Editing a nanobody against an HK97 gp10 family phage protein

The target is an HK97 gp10 family phage protein from Hyphomicrobiales, possibly a single domain of it.

Target sequence: MSHLKALKLTSAVPFRASVDPVQRSREKMIAALSEQKQMAEAKIAGQAFTPTHIVRKKNAEGVRVEVEAPKRVRQGWFIDGNGKVFFAIRYAGKAIEFAKDKNAIEAGELSALPKIIDTLIEAVRAGELDAQLTAAAVERGKMLRRAG

Starting nanobody: QVQLVESGGGSVQAGGSLRLSCAASGYISSYYLIGWFRQAPGKEREGVAALGTISRSAYYADSVKGRFTVSLDNAKNTVYLQMNSLKPEDTALYYCAANRYFGGGTFSASDFHYWGQGTQVTVSA

The site includes a helical stretch around target E27, A31 and E35, the nearby F15 and V19, and strands bearing T52 and E68. Numbering is sequential along each chain, with no antibody scheme. All structures and binding effects here are computed estimates, and only experiment could confirm them.

Each step edits the parent sequence, meaning the best design so far. Edited residues belong to the binder, and the residues they touch belong to the target. The starting binder has no reliable modelled placement, so its contacts are unknown.

Does predicted binding hold up under I54Y in CDR2 and S110R in CDR3? No, it weakens. The variant cannot be placed reliably either, so no contacts explain the decline.

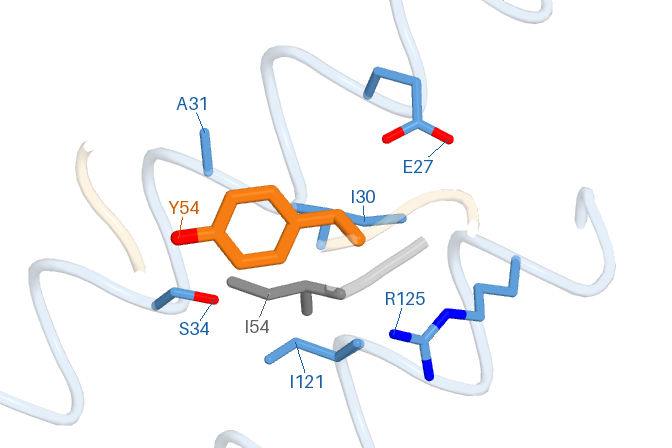
Binder I54Y near target I30, S34 and R125, with the old side chain gray, the new one orange and target residues blue. Only one of the repeated predictions is pictured each time, with dashes for its possible hydrogen bonds; the text counts only contacts that most of the models share.

Briefly, what do F102K and F107I, both in CDR3, do to predicted binding? They impair it, and the placement stays uncertain. Losing two aromatic rings may remove useful packing surface.

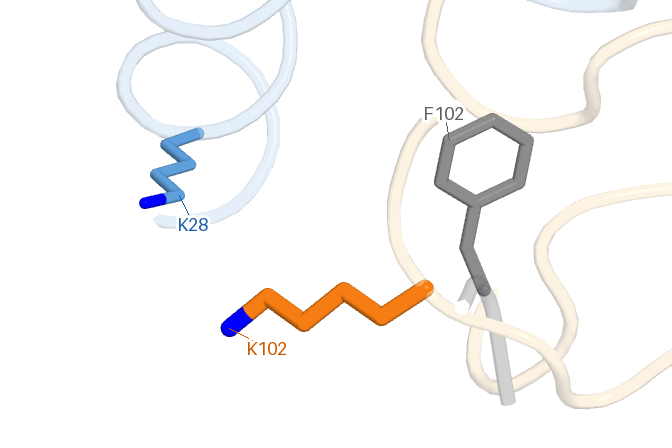
Binder F102K near target K28, with the old binder laid onto the new pose.

With S55T and Y59V in CDR2 and R100M in CDR3, is the computed binding tighter, looser or the same? Looser. There is still no dependable pose to suggest a cause, and the starting design remains the parent sequence.

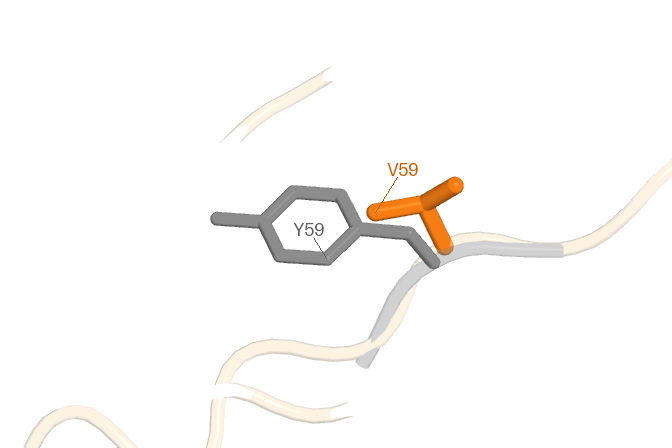
Binder Y59V in overlay, with no target residue close enough to draw.

Do I28T in CDR1, with Y101L and S110R in CDR3, make this binder stickier? Yes, it is predicted to be stickier, and all three edits are kept. A credible pose appears, with L101 grazing A31, E35 and K71, T28 making no lasting contact, and R110 near the like-charged target R56. Leucine may fit against the helix better than tyrosine, though the edits cannot be credited separately.

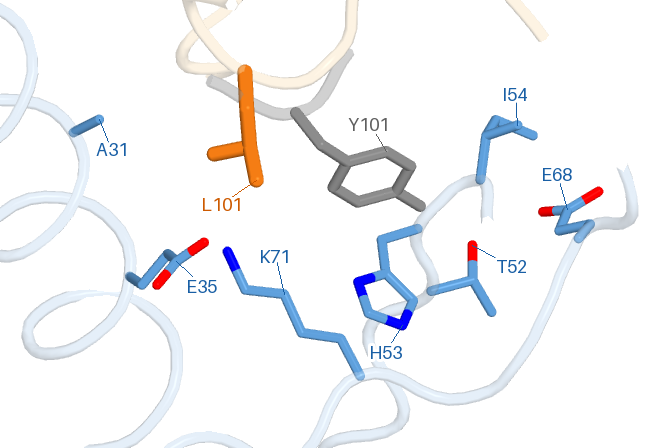
Binder Y101L near target A31, E35 and K71.

Binder S55 hydrogen-bonds to E27, and F107 rests against A17 and V19. Does binding survive S55R and F107V intact? No, the prediction weakens sharply and the pose becomes unreliable. Arginine may be too long for the serine's place, and valine may be unable to cover what the ring covers.

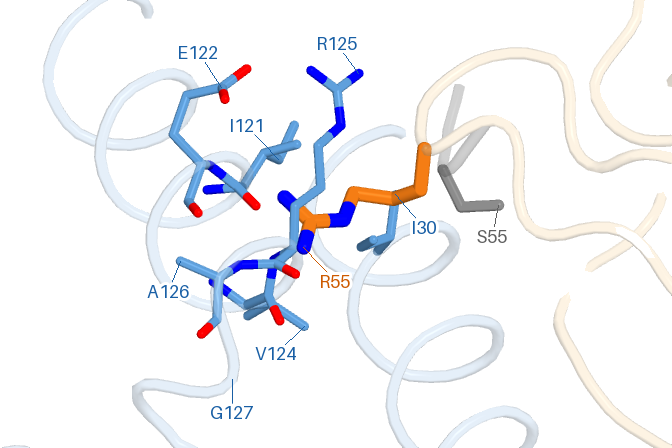
Binder S55R overlaid on the earlier pose, near target I30, E122 and R125.

Binder S57 in CDR2 hydrogen-bonds to Q23, while T106 in CDR3 brushes R16. What do S57G and T106N do to binding? They have little predicted effect, and the parent sequence stays. G57 only skims Q23 and E27, and N106 has no stable partner, so the original contacts seem dispensable.

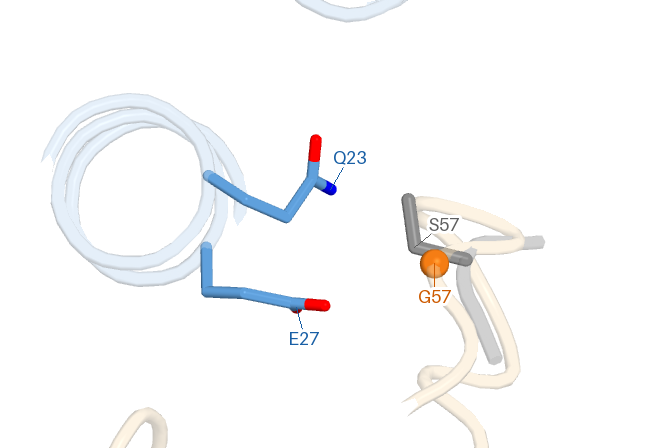
Binder S57G near target Q23 and E27.

Binder Y31 in CDR1 lightly touches A31 and Q38, and F102 lies against E27. Is binding tighter, looser or the same with Y31D and F102I? Much looser in the model, with no trustworthy pose. Two rings disappear, and the aspartate may be unwelcome near a helix already carrying E27 and E35.

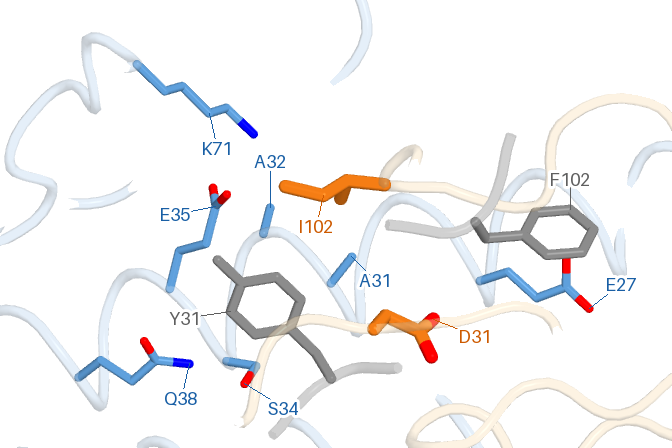
Binder F102I and Y31D near target E27, A31, E35 and Q38.

Binder S57 still bonds to Q23, and R110 sits near target R56. Do S57F and R110L make the binder stickier? No, it is predicted to be about equally sticky, and neither edit is kept. F57 lies against Q23, R26 and E27, L110 grazes E66, and binder S55 gains packing on I30, while binder S29 loses a backbone hydrogen bond to Q38. Gains and losses may cancel.

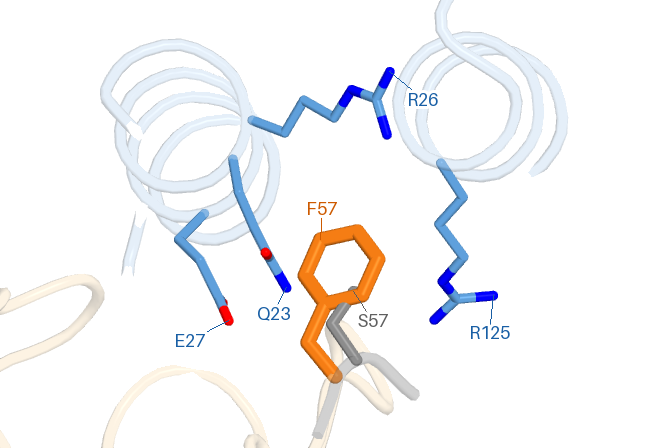
Binder S57F near target Q23, R26 and E27.

Binder Y59 contacts V19 and Q23 and both packs against and hydrogen-bonds to E27. In CDR3, G104 makes a backbone hydrogen bond to R24, and H113 leans on target I54. Does binding withstand Y59N, G104Y and H113V? No, the computed binding falls steeply and the placement is lost. Asparagine probably lacks tyrosine's reach, and a ring at 104 may crowd a close backbone approach.

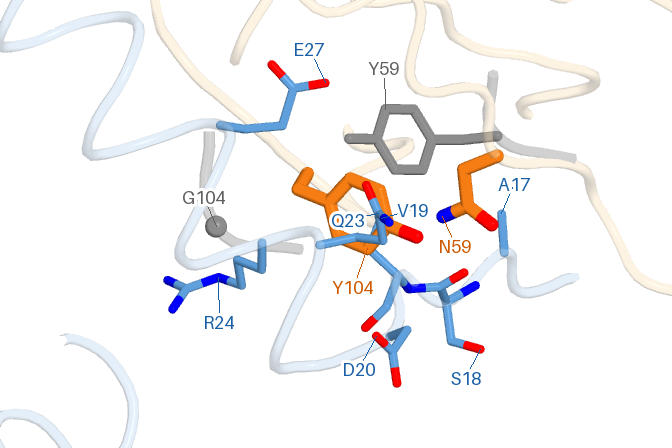
Binder Y59N and G104Y overlaid on the earlier pose, near target V19, Q23, R24 and E27.

Binder Y32 in CDR1 has no lasting contact, while binder I54 rests on I30 and makes a backbone hydrogen bond to R125. How do Y32Q and I54Y affect binding? They greatly improve the prediction, and both join the parent sequence.

Q32 now packs against A31, and Y54 against S34 while keeping the R125 bond. Binder L33, S55 and Y59 gain packing on E27, I30 and F15 respectively, though S57 loses its bond to Q23. The slimmer glutamine may let the loops settle against the helix. I54Y is also part of the weaker first variant, so any benefit probably depends on its surroundings.

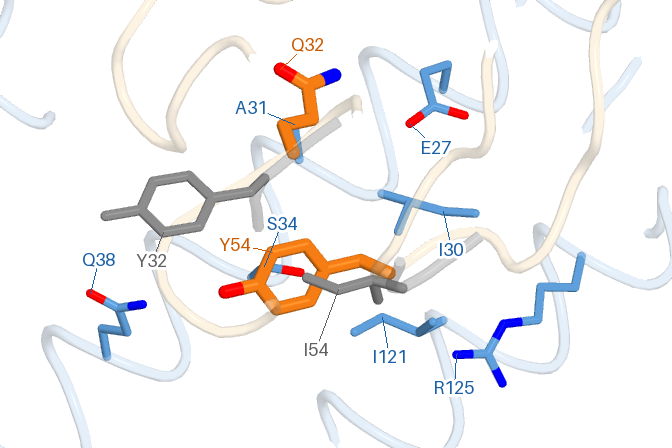
Binder I54Y and Y32Q near target I30, A31, S34 and R125.

Binder Y31 now has no stable partner, and S108 in CDR3 just reaches R16. What is the verdict on Y31F and S108G? Predicted binding is far looser, with no reliable pose. Such faint contacts do not explain the loss, although glycine might loosen the loop next to binder F107.

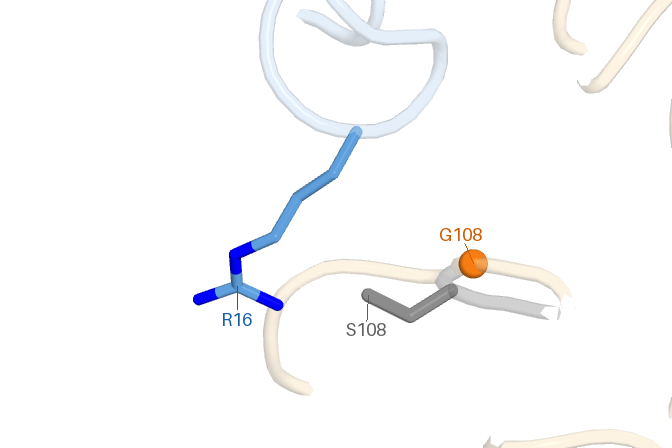
Binder S108G overlaid on the earlier pose, near target R16.

Binder Q32 rests on A31. Y59 covers F15, V19, Q23 and E27, bonding to the last, and F107 covers F15, R16, V19, R24 and E27. Do Q32P, Y59W and F107Y make the binder stickier? No, it is far less sticky in the model and cannot be placed with confidence. Larger rings may not fit this shared patch, and proline may distort CDR1.

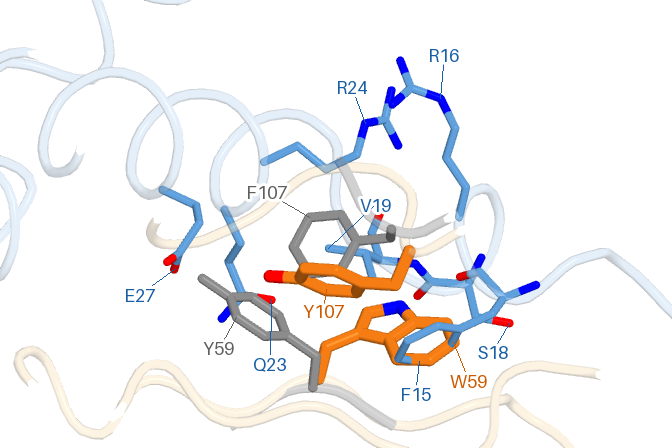
Binder F107Y and Y59W overlaid on the earlier pose, near target F15, V19, R24 and E27.

Binder R100 hydrogen-bonds to T52 and forms a salt bridge with E68. F102 now nestles among E35, Q38, F49, P51 and V73, with backbone hydrogen bonds to E35 and K71. Does binding come through R100Y and F102R intact? No, it is predicted to weaken greatly, and the pose is lost. Tyrosine cannot form the salt bridge, and arginine probably suits a partly hydrophobic pocket poorly.

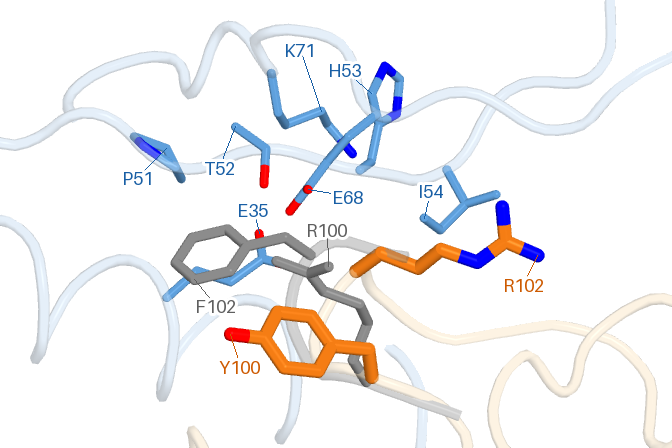
Binder F102R and R100Y overlaid on the earlier pose, near target E35, P51, T52 and E68.

Binder L101 lies along A31, S34 and E35, with F102 in its pocket. In brief, what comes of L101Y and F102Y? They severely impair predicted binding and leave no dependable pose. Restoring the starting tyrosine at 101 may crowd the helix, and a hydroxyl at 102 may lack room or a partner.

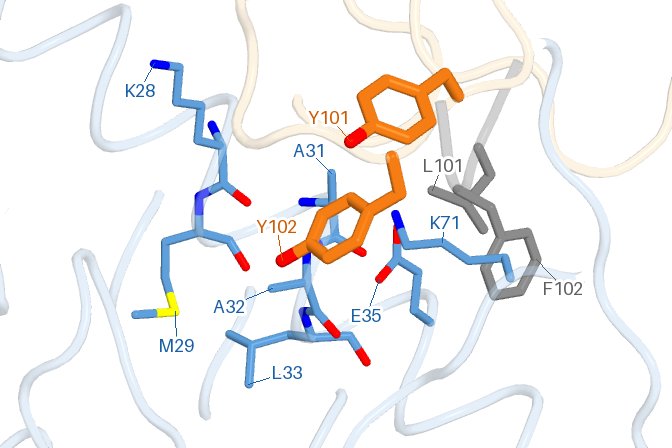
Binder F102Y and L101Y overlaid on the earlier pose, near target A31, E35 and K71.

Binder Y31 holds no steady contact, and T106 brushes R16. Do Y31F and T106G leave binding tighter, looser or the same? Tighter, by prediction, and both are carried forward. Neither new residue touches the target consistently, but Q32 gains a hydrogen bond to E27 while F102 loses its backbone bond to K71. The gain may come indirectly, through loop shape. Since Y31F is tolerated here, S108G becomes the likelier cause of their earlier joint loss.

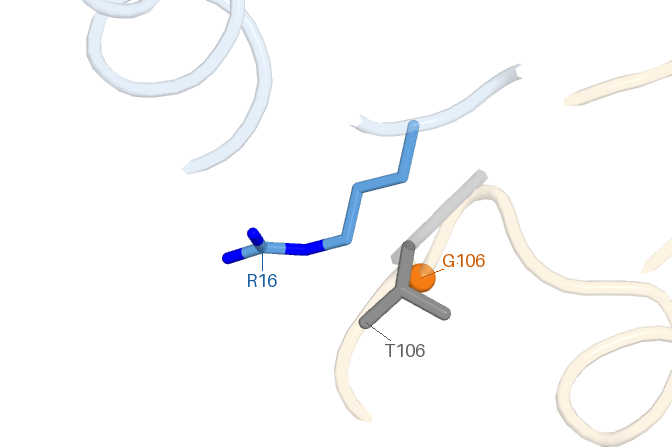
Binder T106G near target R16.

Binder S55 hydrogen-bonds to E27, packs against I30 and makes a backbone bond to R125, while G106 has no regular partner. Is the binder stickier with S55T and G106T? No, it is predicted to be far less sticky, with no credible placement. Earlier parent sequences hold a pose with T106, so suspicion falls on the extra methyl group at 55.

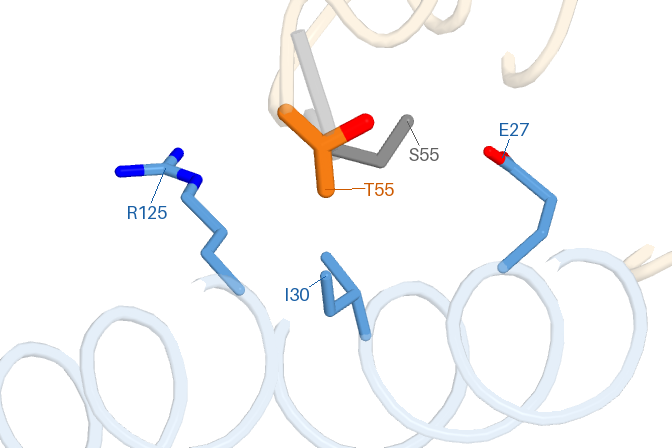
Binder S55T overlaid on the earlier pose, near target E27, I30 and R125.

Binder Y54 rests on S34 and hydrogen-bonds to Q38 and, by a backbone bond, R125. S55 sits between E27, I30 and R125, and Y114 in CDR3 grazes target I54. Does binding survive Y54N, S55N and Y114F? No, the prediction drops sharply and the pose becomes uncertain. Asparagine may be too short to reach Q38 from 54 and too bulky at 55.

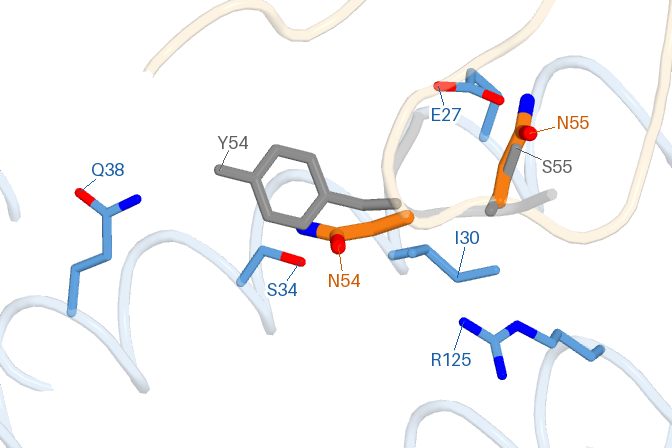
Binder Y54N and S55N overlaid on the earlier pose, near target E27, S34, Q38 and R125.

The best design overall carries I28T, Y31F, Y32Q, I54Y, Y101L, T106G and S110R. Its predicted binding is far better than that of the start, and its modelled interface is confident.

Final sequence: QVQLVESGGGSVQAGGSLRLSCAASGYTSSFQLIGWFRQAPGKEREGVAALGTYSRSAYYADSVKGRFTVSLDNAKNTVYLQMNSLKPEDTALYYCAANRLFGGGGFSARDFHYWGQGTQVTVSA

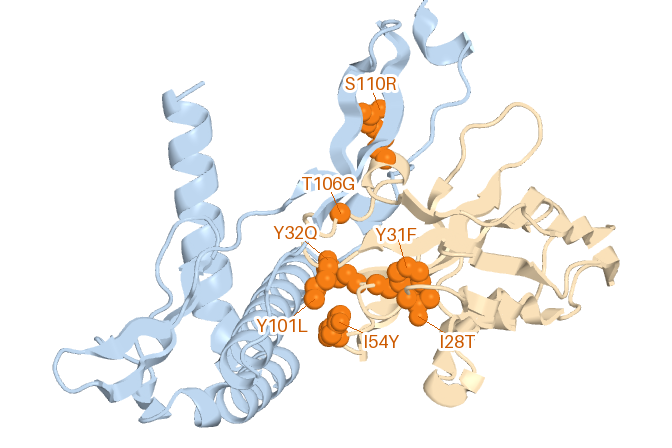
The whole final complex, with the target pale blue, the binder pale orange and side chains that differ from the start as orange spheres.

Because every step combines edits, preferences at single positions are inferences. Along the target's helix, the predictions favor polar groups from binder Q32, S55 and Y59 meeting E27, a leucine at 101 against A31, and a tyrosine at 54 reaching S34 and Q38. They favor aromatic cover for two hydrophobic patches, with binder Y59 and F107 over F15 and V19, and F102 against F49, P51 and V73. On the strands, binder R100 supplies a positive partner for E68, and H113 packs against target I54 and bonds to E66.

Binder positions 57 and 110 appear tolerant, and glycine seems to suit 106. The predictions argue against anything larger than serine at 55, against giving up G104, S108 or R100, and against replacing the rings at 59, 102 and 107, even with other aromatics.